User: The target is a putative transcriptional regulator of the Crp/Fnr family, from Cyanophyceae; the sequence may be one domain of it.
Target sequence: MTIDSSPLSLTDRLMFLRDVPIFRGINNYDFLRDLAVEMVELHFQPGETIFERGDIGQLLYILSQGQVKIHIGEVELARLEAGAYFGEMSLFDSDPRSASVTAMTPSSCLCLSQPQMQEAIINNPAIALNVIQNLCQRIRRLNQLVSVGAYAG
Starting minibinder, the first baseline: MSRDELEEQAREFQRFAVRLLRYVIAAIVNDGGPIDPSTVRDVVTELAFLVFEASDLGGDDPDDRDQIRIVLSLFRSDSDDFLEFFARFIR

Modelled complex:
Amino acid sequence: MTIDSSPLSLTDRLMFLRDVPIFRGINNYDFLRDLAVEMVELHFQPGETIFERGDIGQLLYILSQGQVKIHIGEVELARLEAGAYFGEMSLFDSDPRSASVTAMTPSSCLCLSQPQMQEAIINNPAIALNVIQNLCQRIRRLNQLVSVGAYAG
Amino acid sequence: MSRDELEEQAREFQRFAVRLLRYVIAAIVNDGGPIDPSTVRDVVTELAFLVFEASDLGGDDPDDRDQIRIVLSLFRSDSDDFLEFFARFIR
């Protein structure tokens, strides 16, 4: 049985947002509540591509349920679980997506537009530090892939 | 996916992280926000390590090193150890 992706209540969104790494250290309840009210919820079936490398997009996705993979063609760069986020590279400009993202299980996301994310960072600069720390982890992973010859010509 | 593509993806992440860091430092300078300076120091240190590691694995991009130096010069830390430590890693 596939569990139907019912929309999260405001309370469920708040409980979720309090624990996600991107908002770590943000103790401003009014900020999280306002964000929870405005976020869009999207649902994806297994195998569904959320966006492809080269797409123009301005949404940041925070994975609330399920699992997705980040990939370029057949090469998996990362696999993300609930609480993780993706799509952050489009924060400042309209550059094409650098990788594809595909749902591996039934998945749902809470989404922020580029203006919403920019406003959130202006009001809470610690969010940008959290994003930088996550980027450092991704860079380290890519360097490991290069070191062990995980690339293909 | 070639080695060059993996390295370019890592450089794209580095550039984005540096741009975010410049934004964070500017926000701290302009309004003294509630960001702990030691947290900023830790993040900058980790990013500097990754920039040097990427240079060891592939081509060296002097523009990235110059941008980090500029960001650090705009961020006035009271700790000489922090600036000296970071300067060693961008050389």
């Amino acid at each position: 049985m596939t569990i139907d992706s019912s929309p999260l209540s405001l309370t469920d969104r708040l409980m979720f947002l309090r624990d996600v790494p991107i908002f770590r250290g943000i103790n401003n309840y009014d900020f999280l509540r306002d964000l929870a009210v405005e976020m869009v919820e999207l649902h994806f079936q297994p195998g569904e591509t959320i966006f492809e490398r080269g797409d123009i997009g301005q949404l940041l996705y925070i994975l609330s349920q399920g699992q997705v993979k980040i990939h370029i063609g057949e090469v998996e760069l990362a696999r993300l679980e609930a609480g993780a986020y993706f799509g952050e590279m489009s924060l400042f400009d309209s550059d094409p997506r650098s990788a594809s993202v595909t749902a591996m299980t039934p998945s749902s996301c809470l989404c922020l537009s580029q203006p919403q994310m920019q406003e959130a960072i202006i009001n809470n600069p610690a969010i940008a530090l959290n994003v930088i720390q996550n980027l450092c982890q991704r860079i380290r992973r890519l360097n490991q892939l290069v070191s062990v010859g995980a690339y293909a010509g | 996916m070639s080695r060059d593509e993996l390295e370019e993806q890592a450089r794209e992440f580095q550039r984005f992280a540096v741009r975010l860091l410049r934004y964070v430092i500017a926000a701290i300078v302009n309004d003294g926000g509630p960001i702990d300076p030691s947290t900023v120091r830790d993040v900058v240190t980790e990013l500097a390590f990754l920039v040097f590691e990427a240079s060891d694995l592939g081509g060296d991009d002097p523009d990235d090193r110059d941008q980090i130096r500029i960001v650090l010069s705009l961020f006035r830390s009271d700790s000489d150890d922090f600036l000296e430590f970071f300067a060693r890693f961008i050389r």
All structures and outcomes discussed here are a structure prediction model's output, and no assay has tested them. Step 1 is F16N+R19V, two mutations on helix 1 of the binder. How does the pair compare with the baseline?

Model: The pair scores below the baseline, so neither mutation is kept. In the baseline, the binder's F16 lies against the target's E88, M89, L91, F92 and L135, while R19 touches F92 and forms a salt bridge with D93. With N16 and V19 the model no longer settles on a placement for the binder, so no new contacts can be read. A likely reason is that N16 is too polar for a largely greasy site and V19 has no charge to offer D93, but the step can't say which mutation matters more.

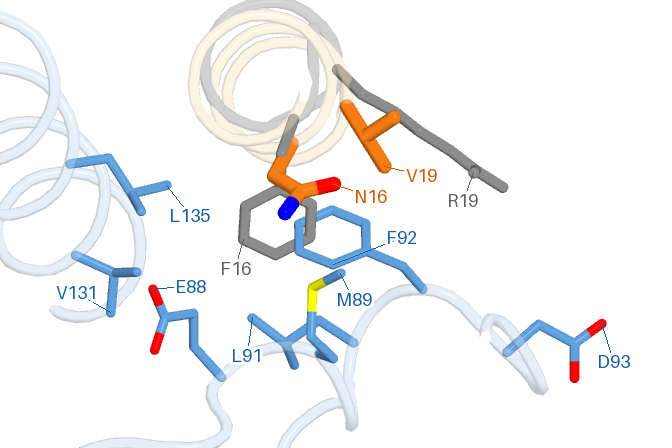
Close-up of F16N+R19V, with the old side chains in gray, the new ones in orange and target residues including M89, F92, D93 and L135 in blue. Only one of the repeated predictions is pictured each time, with dashes for its possible hydrogen bonds; the description keeps to bonds found in a majority of the models.

User: Step 2 is L57Y, near the end of helix 2. What does the larger, aromatic side chain do?

Model: Predicted binding is essentially unchanged, and the baseline stays as it was. L57 has no steady contact with the target, and Y57 only grazes V146. Elsewhere, the binder's M1 loses its touch on V75. Position 57 seems to sit too far out at the edge for this swap to count for much.

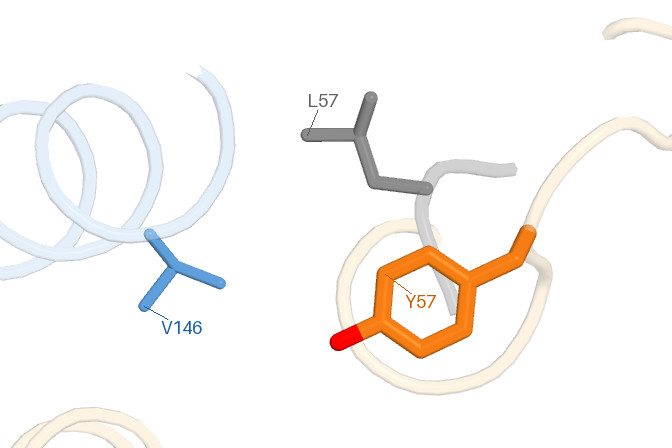
Close-up of L57Y, with the old binder laid onto the new pose and the target's V146 drawn.

User: Step 3 goes back to position 16 with a single mutation, F16L. How does leucine do there?

Model: F16L is predicted to boost binding, and it is carried forward: the baseline now has L16. The leucine still touches E88, M89, F92 and L135 and gives up only L91, while the binder's L6 loses contact with L145. The contact list gets no longer, so it doesn't explain the gain. What can be said is that a smaller side chain, still nonpolar, keeps most of what the phenylalanine had.

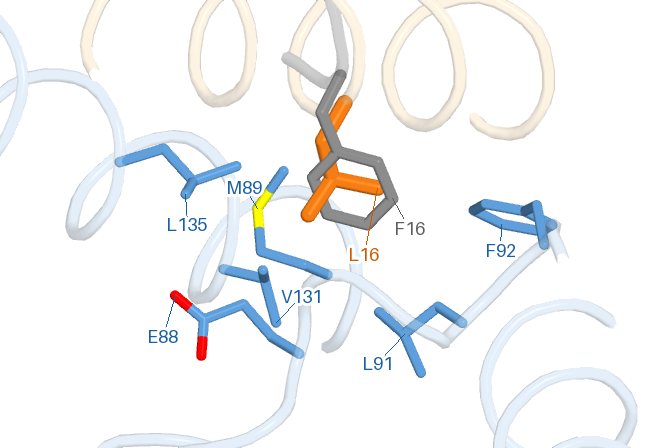
Close-up of F16L, with target residues including E88, M89, L91, F92 and L135 drawn.

User: Step 4 builds on that baseline with F13V, one helical turn before position 16. Does F13 need its ring?

Model: Apparently not: F13V scores level with the baseline, which is left unchanged. F13 rests against the target's M89, L135, R138, I139 and L142, and V13 keeps all of these but L142. The binder's L6 regains L145 and V40 touches L129, which may make up for the lost contact. Either nonpolar side chain seems to serve here.

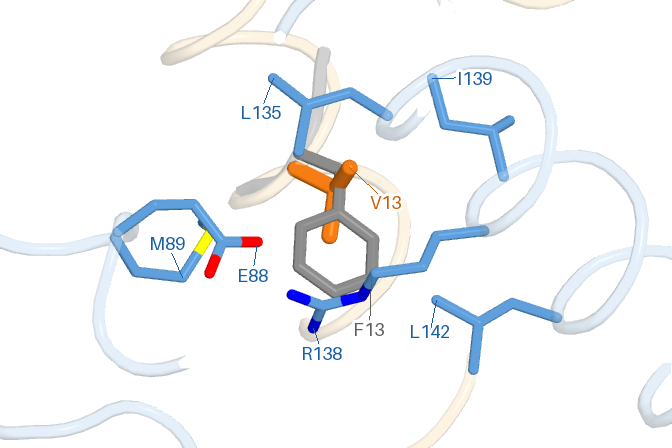
Close-up of F13V, with the target's M89, L135, R138, I139 and L142 among the residues drawn.

User: Step 5 is I90L, in the loop at the far end of the chain. Does it register at all?

Model: It makes no real difference to predicted binding, and the baseline stands. Neither I90 nor L90 has a steady contact with the target. The one change noted is elsewhere, where the binder's L6 touches L145. Swapping one nonpolar side chain for another of the same size, away from the interface, would be expected to do little.

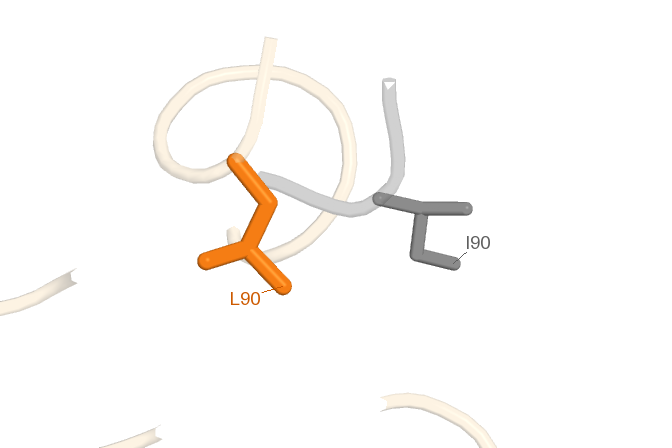
Close-up of I90L, with the old binder laid onto the new pose and no target residue close enough to be drawn.

User: Step 6 puts larger aromatics on two helices at once, A17F+L50W. Is there room for them?

Model: Probably not: the pair is computed to be strongly unfavorable, and the baseline is kept. A17, on helix 1, sits against the target's L135, and L50, on helix 2, against C136, I139 and R140. With both replaced, the model finds no placement it trusts. Added bulk between binder and target is the plausible cause, though this step can't tell whether F17, W50 or both are to blame.

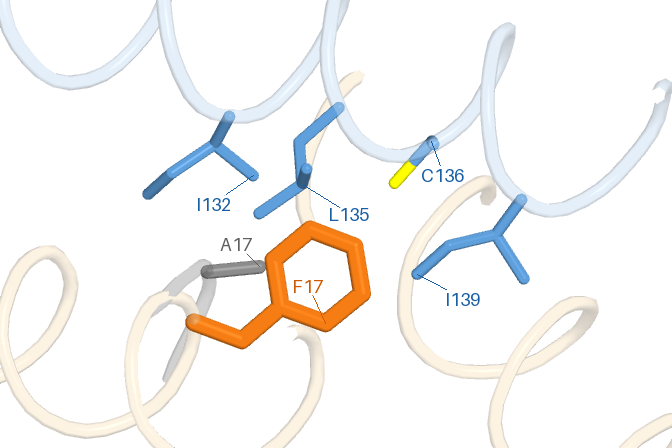
Close-up of A17F, with the target's I132, L135, C136 and I139 drawn.

User: Step 7 is E7I+L16V, both on helix 1. How does this pair score?

Model: It scores above the baseline, so I7 and V16 are both carried forward. Position 7 only grazes V146 before and after, but it changes from a charged side chain to a nonpolar one, which should suit a valine neighbor better. V16 keeps M89, F92 and L135, loses E88 and gains D93. Around them, L6 touches L145, E53 hydrogen-bonds to N143 and L57 reaches S147, while Y23 loses F92 and I122. The two mutations came together, so the gain can't be assigned to either.

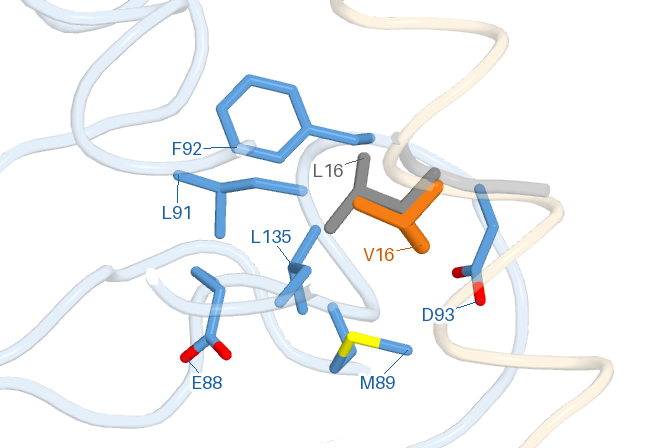
Close-up of L16V, with target residues including E88, M89, F92, D93 and L135 drawn.

User: Step 8 is M1Q, at the very start of the binder. Does the first residue matter?

Model: Not measurably in the model: predicted binding holds steady, and M1 stays in the baseline. M1 touches the target's L77 and shares a backbone-to-backbone hydrogen bond with A152, and Q1 has no steady contact at all. Other contacts shift in both directions. E5 forms a salt bridge with R53, R19 forms one with D93 and Q9 hydrogen-bonds to S98, while V16 loses D93, I35 loses L129 and the backbone of L50 loses its hydrogen bond to N143. These gains and losses may roughly cancel.

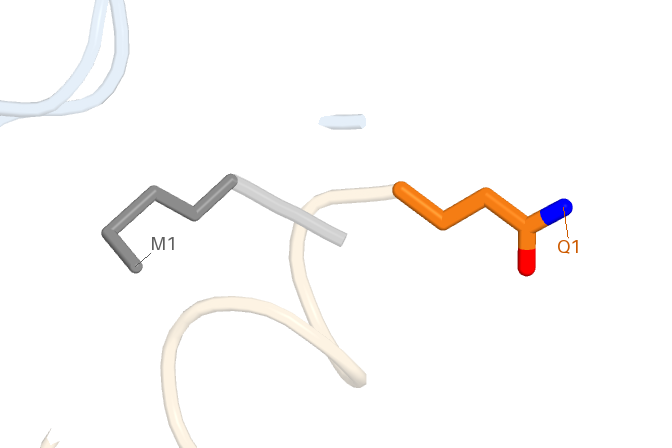
Close-up of M1Q, with the old binder laid onto the new pose and no target residue close enough to be drawn.

User: Step 9 is A17H, this time with position 17 changed alone. What happens?

Model: Predicted binding is far weaker, and A17 remains. The alanine rests against the target's L135, and with H17 the model again has no placement it is sure of. Histidine is much larger than alanine, so crowding against L135 is a reasonable inference, and it would fit the result of A17F+L50W as well.

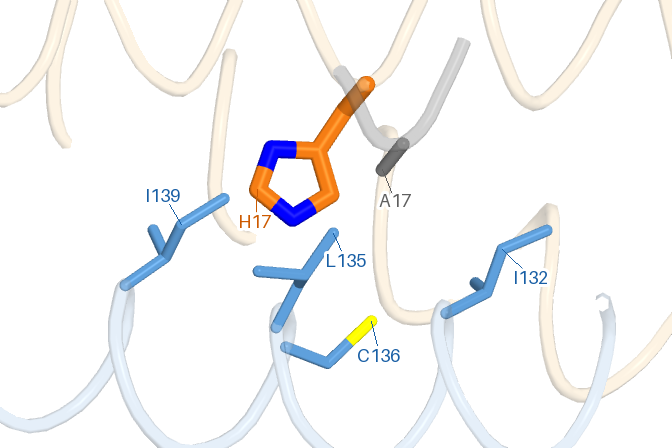
Close-up of A17H, with the target's I132, L135, C136 and I139 drawn.

User: Step 10 is T39Y, at the start of helix 2. What does tyrosine do there?

Model: The modelled interaction gets stronger, and Y39 joins the baseline. T39 only brushes the target's L129. Y39 lies against that leucine and also hydrogen-bonds to R24, N130 and Q133. Some contacts disappear elsewhere: Q14 with I139, V16 with D93, and the hydrogen bond from L50's backbone to N143; Y23 picks up F92. The likely reason for the gain is that tyrosine pairs an aromatic ring for the leucine with a hydroxyl for the polar residues around it.

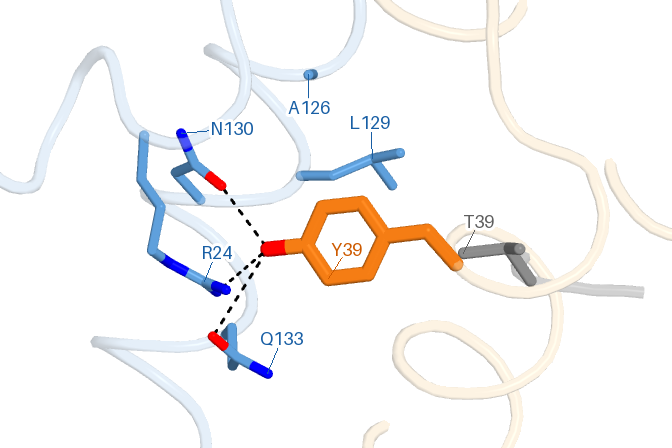
Close-up of T39Y, with the target's R24, A126, L129, N130 and Q133 drawn.

User: Step 11 is Q9R+E12L, both on helix 1. R9 would bring a positive charge near the target's R138. How does the pair fare?

Model: It is computed to be favorable despite that charge, and both mutations are carried forward. Q9 touches L142; R9 keeps that contact and adds L77, even with R138 close by. Position 12 touches M89 before and after, but L12 offers it a nonpolar side chain in place of a charged one. Arginine's longer reach and leucine's better match to methionine are both plausible reasons, and this step can't separate them.

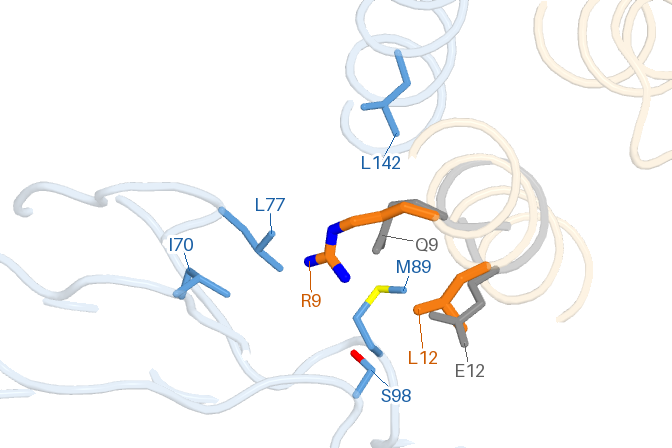
Close-up of Q9R+E12L, with the target's I70, L77, M89, S98 and L142 drawn.

User: Step 12 is Q14M, on the same helix. Methionine is about as long as glutamine but nonpolar. What does the model make of it?

Model: It is predicted to diminish binding sharply, so Q14 stays. Q14 barely meets the target's I139, and with M14 the model can't place the binder with any confidence. The contacts don't explain this: a nonpolar side chain beside an isoleucine would normally look harmless.

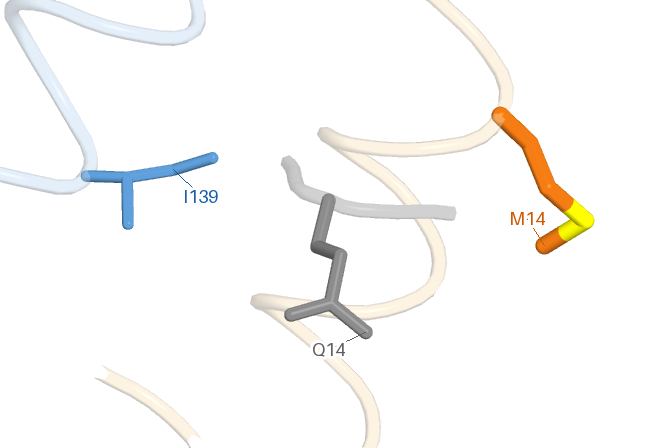
Close-up of Q14M, with the variant laid onto the earlier design's pose and the target's I139 drawn.

User: Step 13 is L50Q, on helix 2. Can a polar side chain take over there?

Model: Not well, by this prediction: L50Q scores below the baseline, and L50 is kept. The leucine touches the target's C136 and I139. Q50 holds on to I139 and reaches R140 but gives up C136, and the binder's L21 loses I132, while Q14 regains I139. A polar amide is probably a poorer match than leucine for the nonpolar surface here.

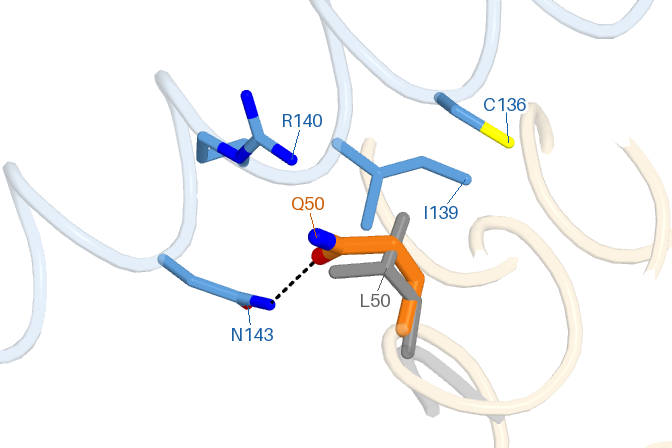
Close-up of L50Q, with the target's C136, I139, R140 and N143 drawn.

User: Step 14 tries L50Q again, now with a shorter acid nearby: E46D+L50Q. Does that change the picture?

Model: No, predicted binding is again weaker than the baseline, and neither mutation is kept. D46 preserves E46's contact with C136 and its salt bridge with R140, and Q50 touches the same C136 and I139 as the leucine. Q14 gains I139 and L47 gains I132, while R9 loses L77. The contacts therefore explain little, though glutamine's polarity at position 50 remains a fair suspicion. E46D is never seen alone, so its own effect is unknown.

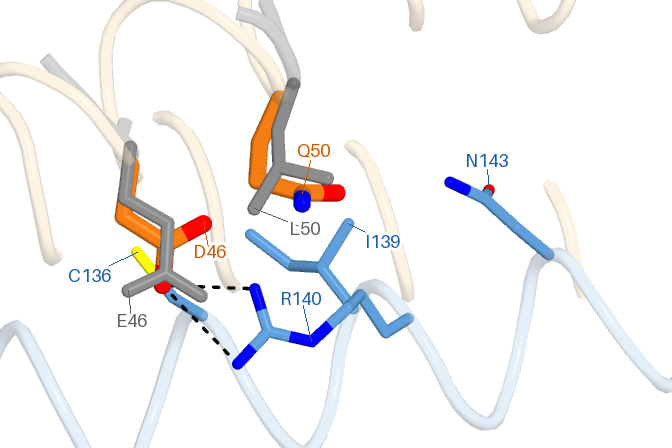
Close-up of E46D+L50Q, with the target's C136, I139, R140 and N143 drawn.

User: Step 15 is L12R+R65V, with position 12 on helix 1 and position 65 on helix 3. Could R12 find an acidic partner?

Model: It does, yet the pair is computed to be unfavorable, and the baseline keeps L12 and R65. R12 stays on M89, touches S98, forms a salt bridge with D93 and hydrogen-bonds to the backbone of P96. But the binder's R19 loses its own salt bridge with D93, so the new one may be more an exchange than a gain. V16 picks up F92 and D93. Position 65 has no steady contact in either form, though its share in the result isn't isolated.

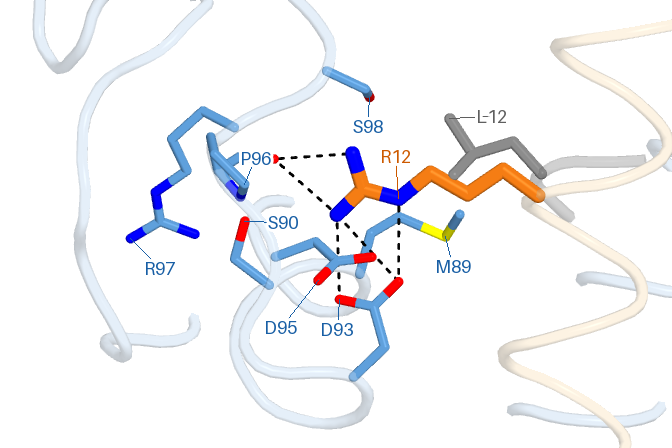
Close-up of L12R, with target residues including M89, D93, D95, P96 and S98 drawn.

User: Step 16 repeats F13V, now that the residues around it have changed. Is the answer different?

Model: No, it is once more a tie with the baseline, and F13 stays. V13 again keeps M89, L135, R138 and I139 and loses L142. This time R9 hydrogen-bonds to both the side chain and the backbone of S98 while letting go of L77. The earlier inference holds: phenylalanine and valine are both nonpolar enough for this spot.

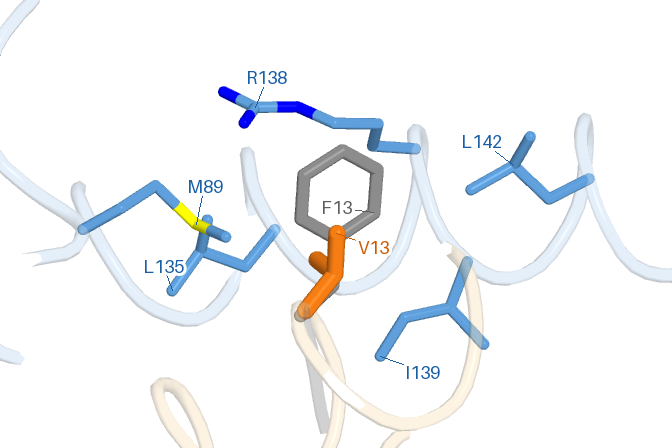
Close-up of F13V in the newer baseline, with the target's M89, L135, R138, I139 and L142 drawn.

User: Step 17 is G58Y+I90L, two loop mutations. Does a tyrosine at position 58 find anything to hold?

Model: It does, but the predicted score barely moves, and the baseline is unchanged. G58 has no steady contact, whereas Y58 touches the target's N143 and hydrogen-bonds to it. L90, like I90, contacts nothing. E53 also gains a hydrogen bond to N143 and Q14 gains I139, while R3 loses V146. A new polar contact at the rim may simply be worth little.

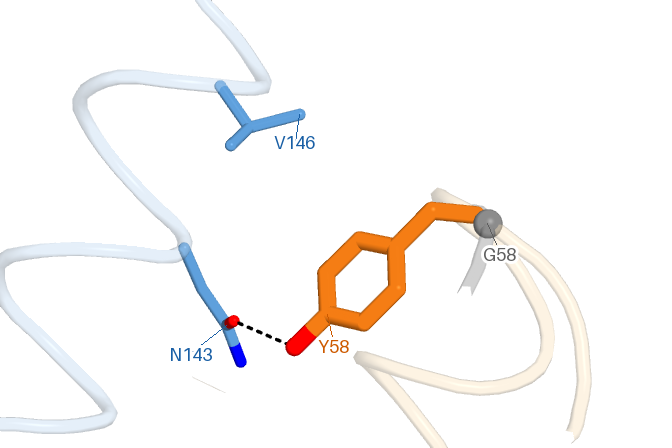
Close-up of G58Y, with the target's N143 and V146 drawn.

User: Step 18 is R9V, which removes the charge near R138. Is that a relief?

Model: It doesn't appear to be: R9V scores below the baseline, so R9 stays. V9 keeps L142 but loses L77. M1 gains V75 and Y23 gains I122, while Y23 loses Q118 and G33 loses its backbone-to-backbone hydrogen bond with I122. Valine is probably too short to cover what the arginine reaches, and that seems to outweigh any relief from the like charge.

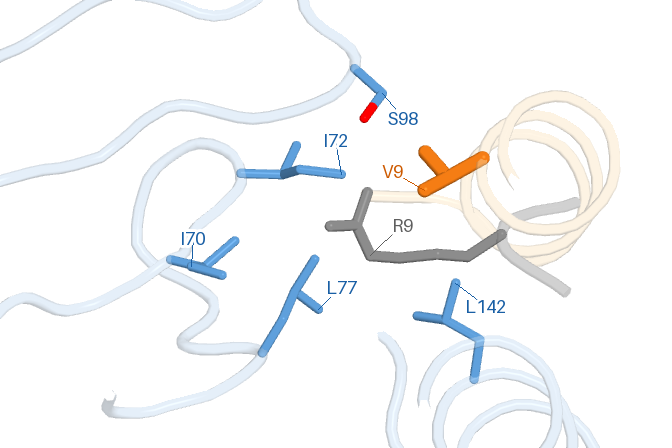
Close-up of R9V, with the target's I70, I72, L77, S98 and L142 drawn.

User: Which design is the best after that last step?

Model: It is the baseline set by Q9R+E12L, which carries E7I, Q9R, E12L, F16V and T39Y relative to the start. Its predicted binding is far stronger than the starting design's, and the model places it with confidence.
Final design: MSRDELIERARLFQRVAVRLLRYVIAAIVNDGGPIDPSYVRDVVTELAFLVFEASDLGGDDPDDRDQIRIVLSLFRSDSDDFLEFFARFIR

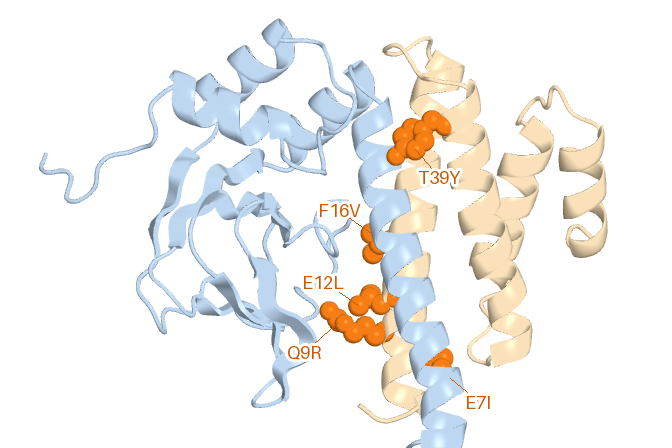
The whole final complex, with the target in pale blue, the binder in pale orange and the side chains that differ from the start as orange spheres.

User: So what does this target want from a binder?

Model: The predictions favor a nonpolar helix 1 laid along the target's helical stretch from Q118 to V146 and the loop around M89 and F92. Position 16 should be nonpolar and need not be large: leucine scores above phenylalanine, and valine does well, though it arrived with E7I. Position 13 accepts phenylalanine or valine. Position 12 appears to prefer leucine beside M89, with the caution that each mutation there had a partner. Position 17 should stay small, since histidine alone is strongly unfavorable. Q14 is best left alone, for reasons the contacts don't show.

Charge and polarity help in particular places. At position 9, arginine is favored over valine despite R138 nearby, though its edge over glutamine isn't isolated. R19 faces D93 and D95, and E46 pairs with R140; both look worth keeping, but neither was changed alone. On helix 2, Y39 is the clearest single gain, meeting L129 as well as R24, N130 and Q133, while position 50 favors leucine over glutamine.

The things to avoid are bulk at position 17, polar side chains at position 50, and effort spent at the edges: changes at positions 1, 57, 58 and 90 leave predicted binding about where it was, even when a new hydrogen bond appears.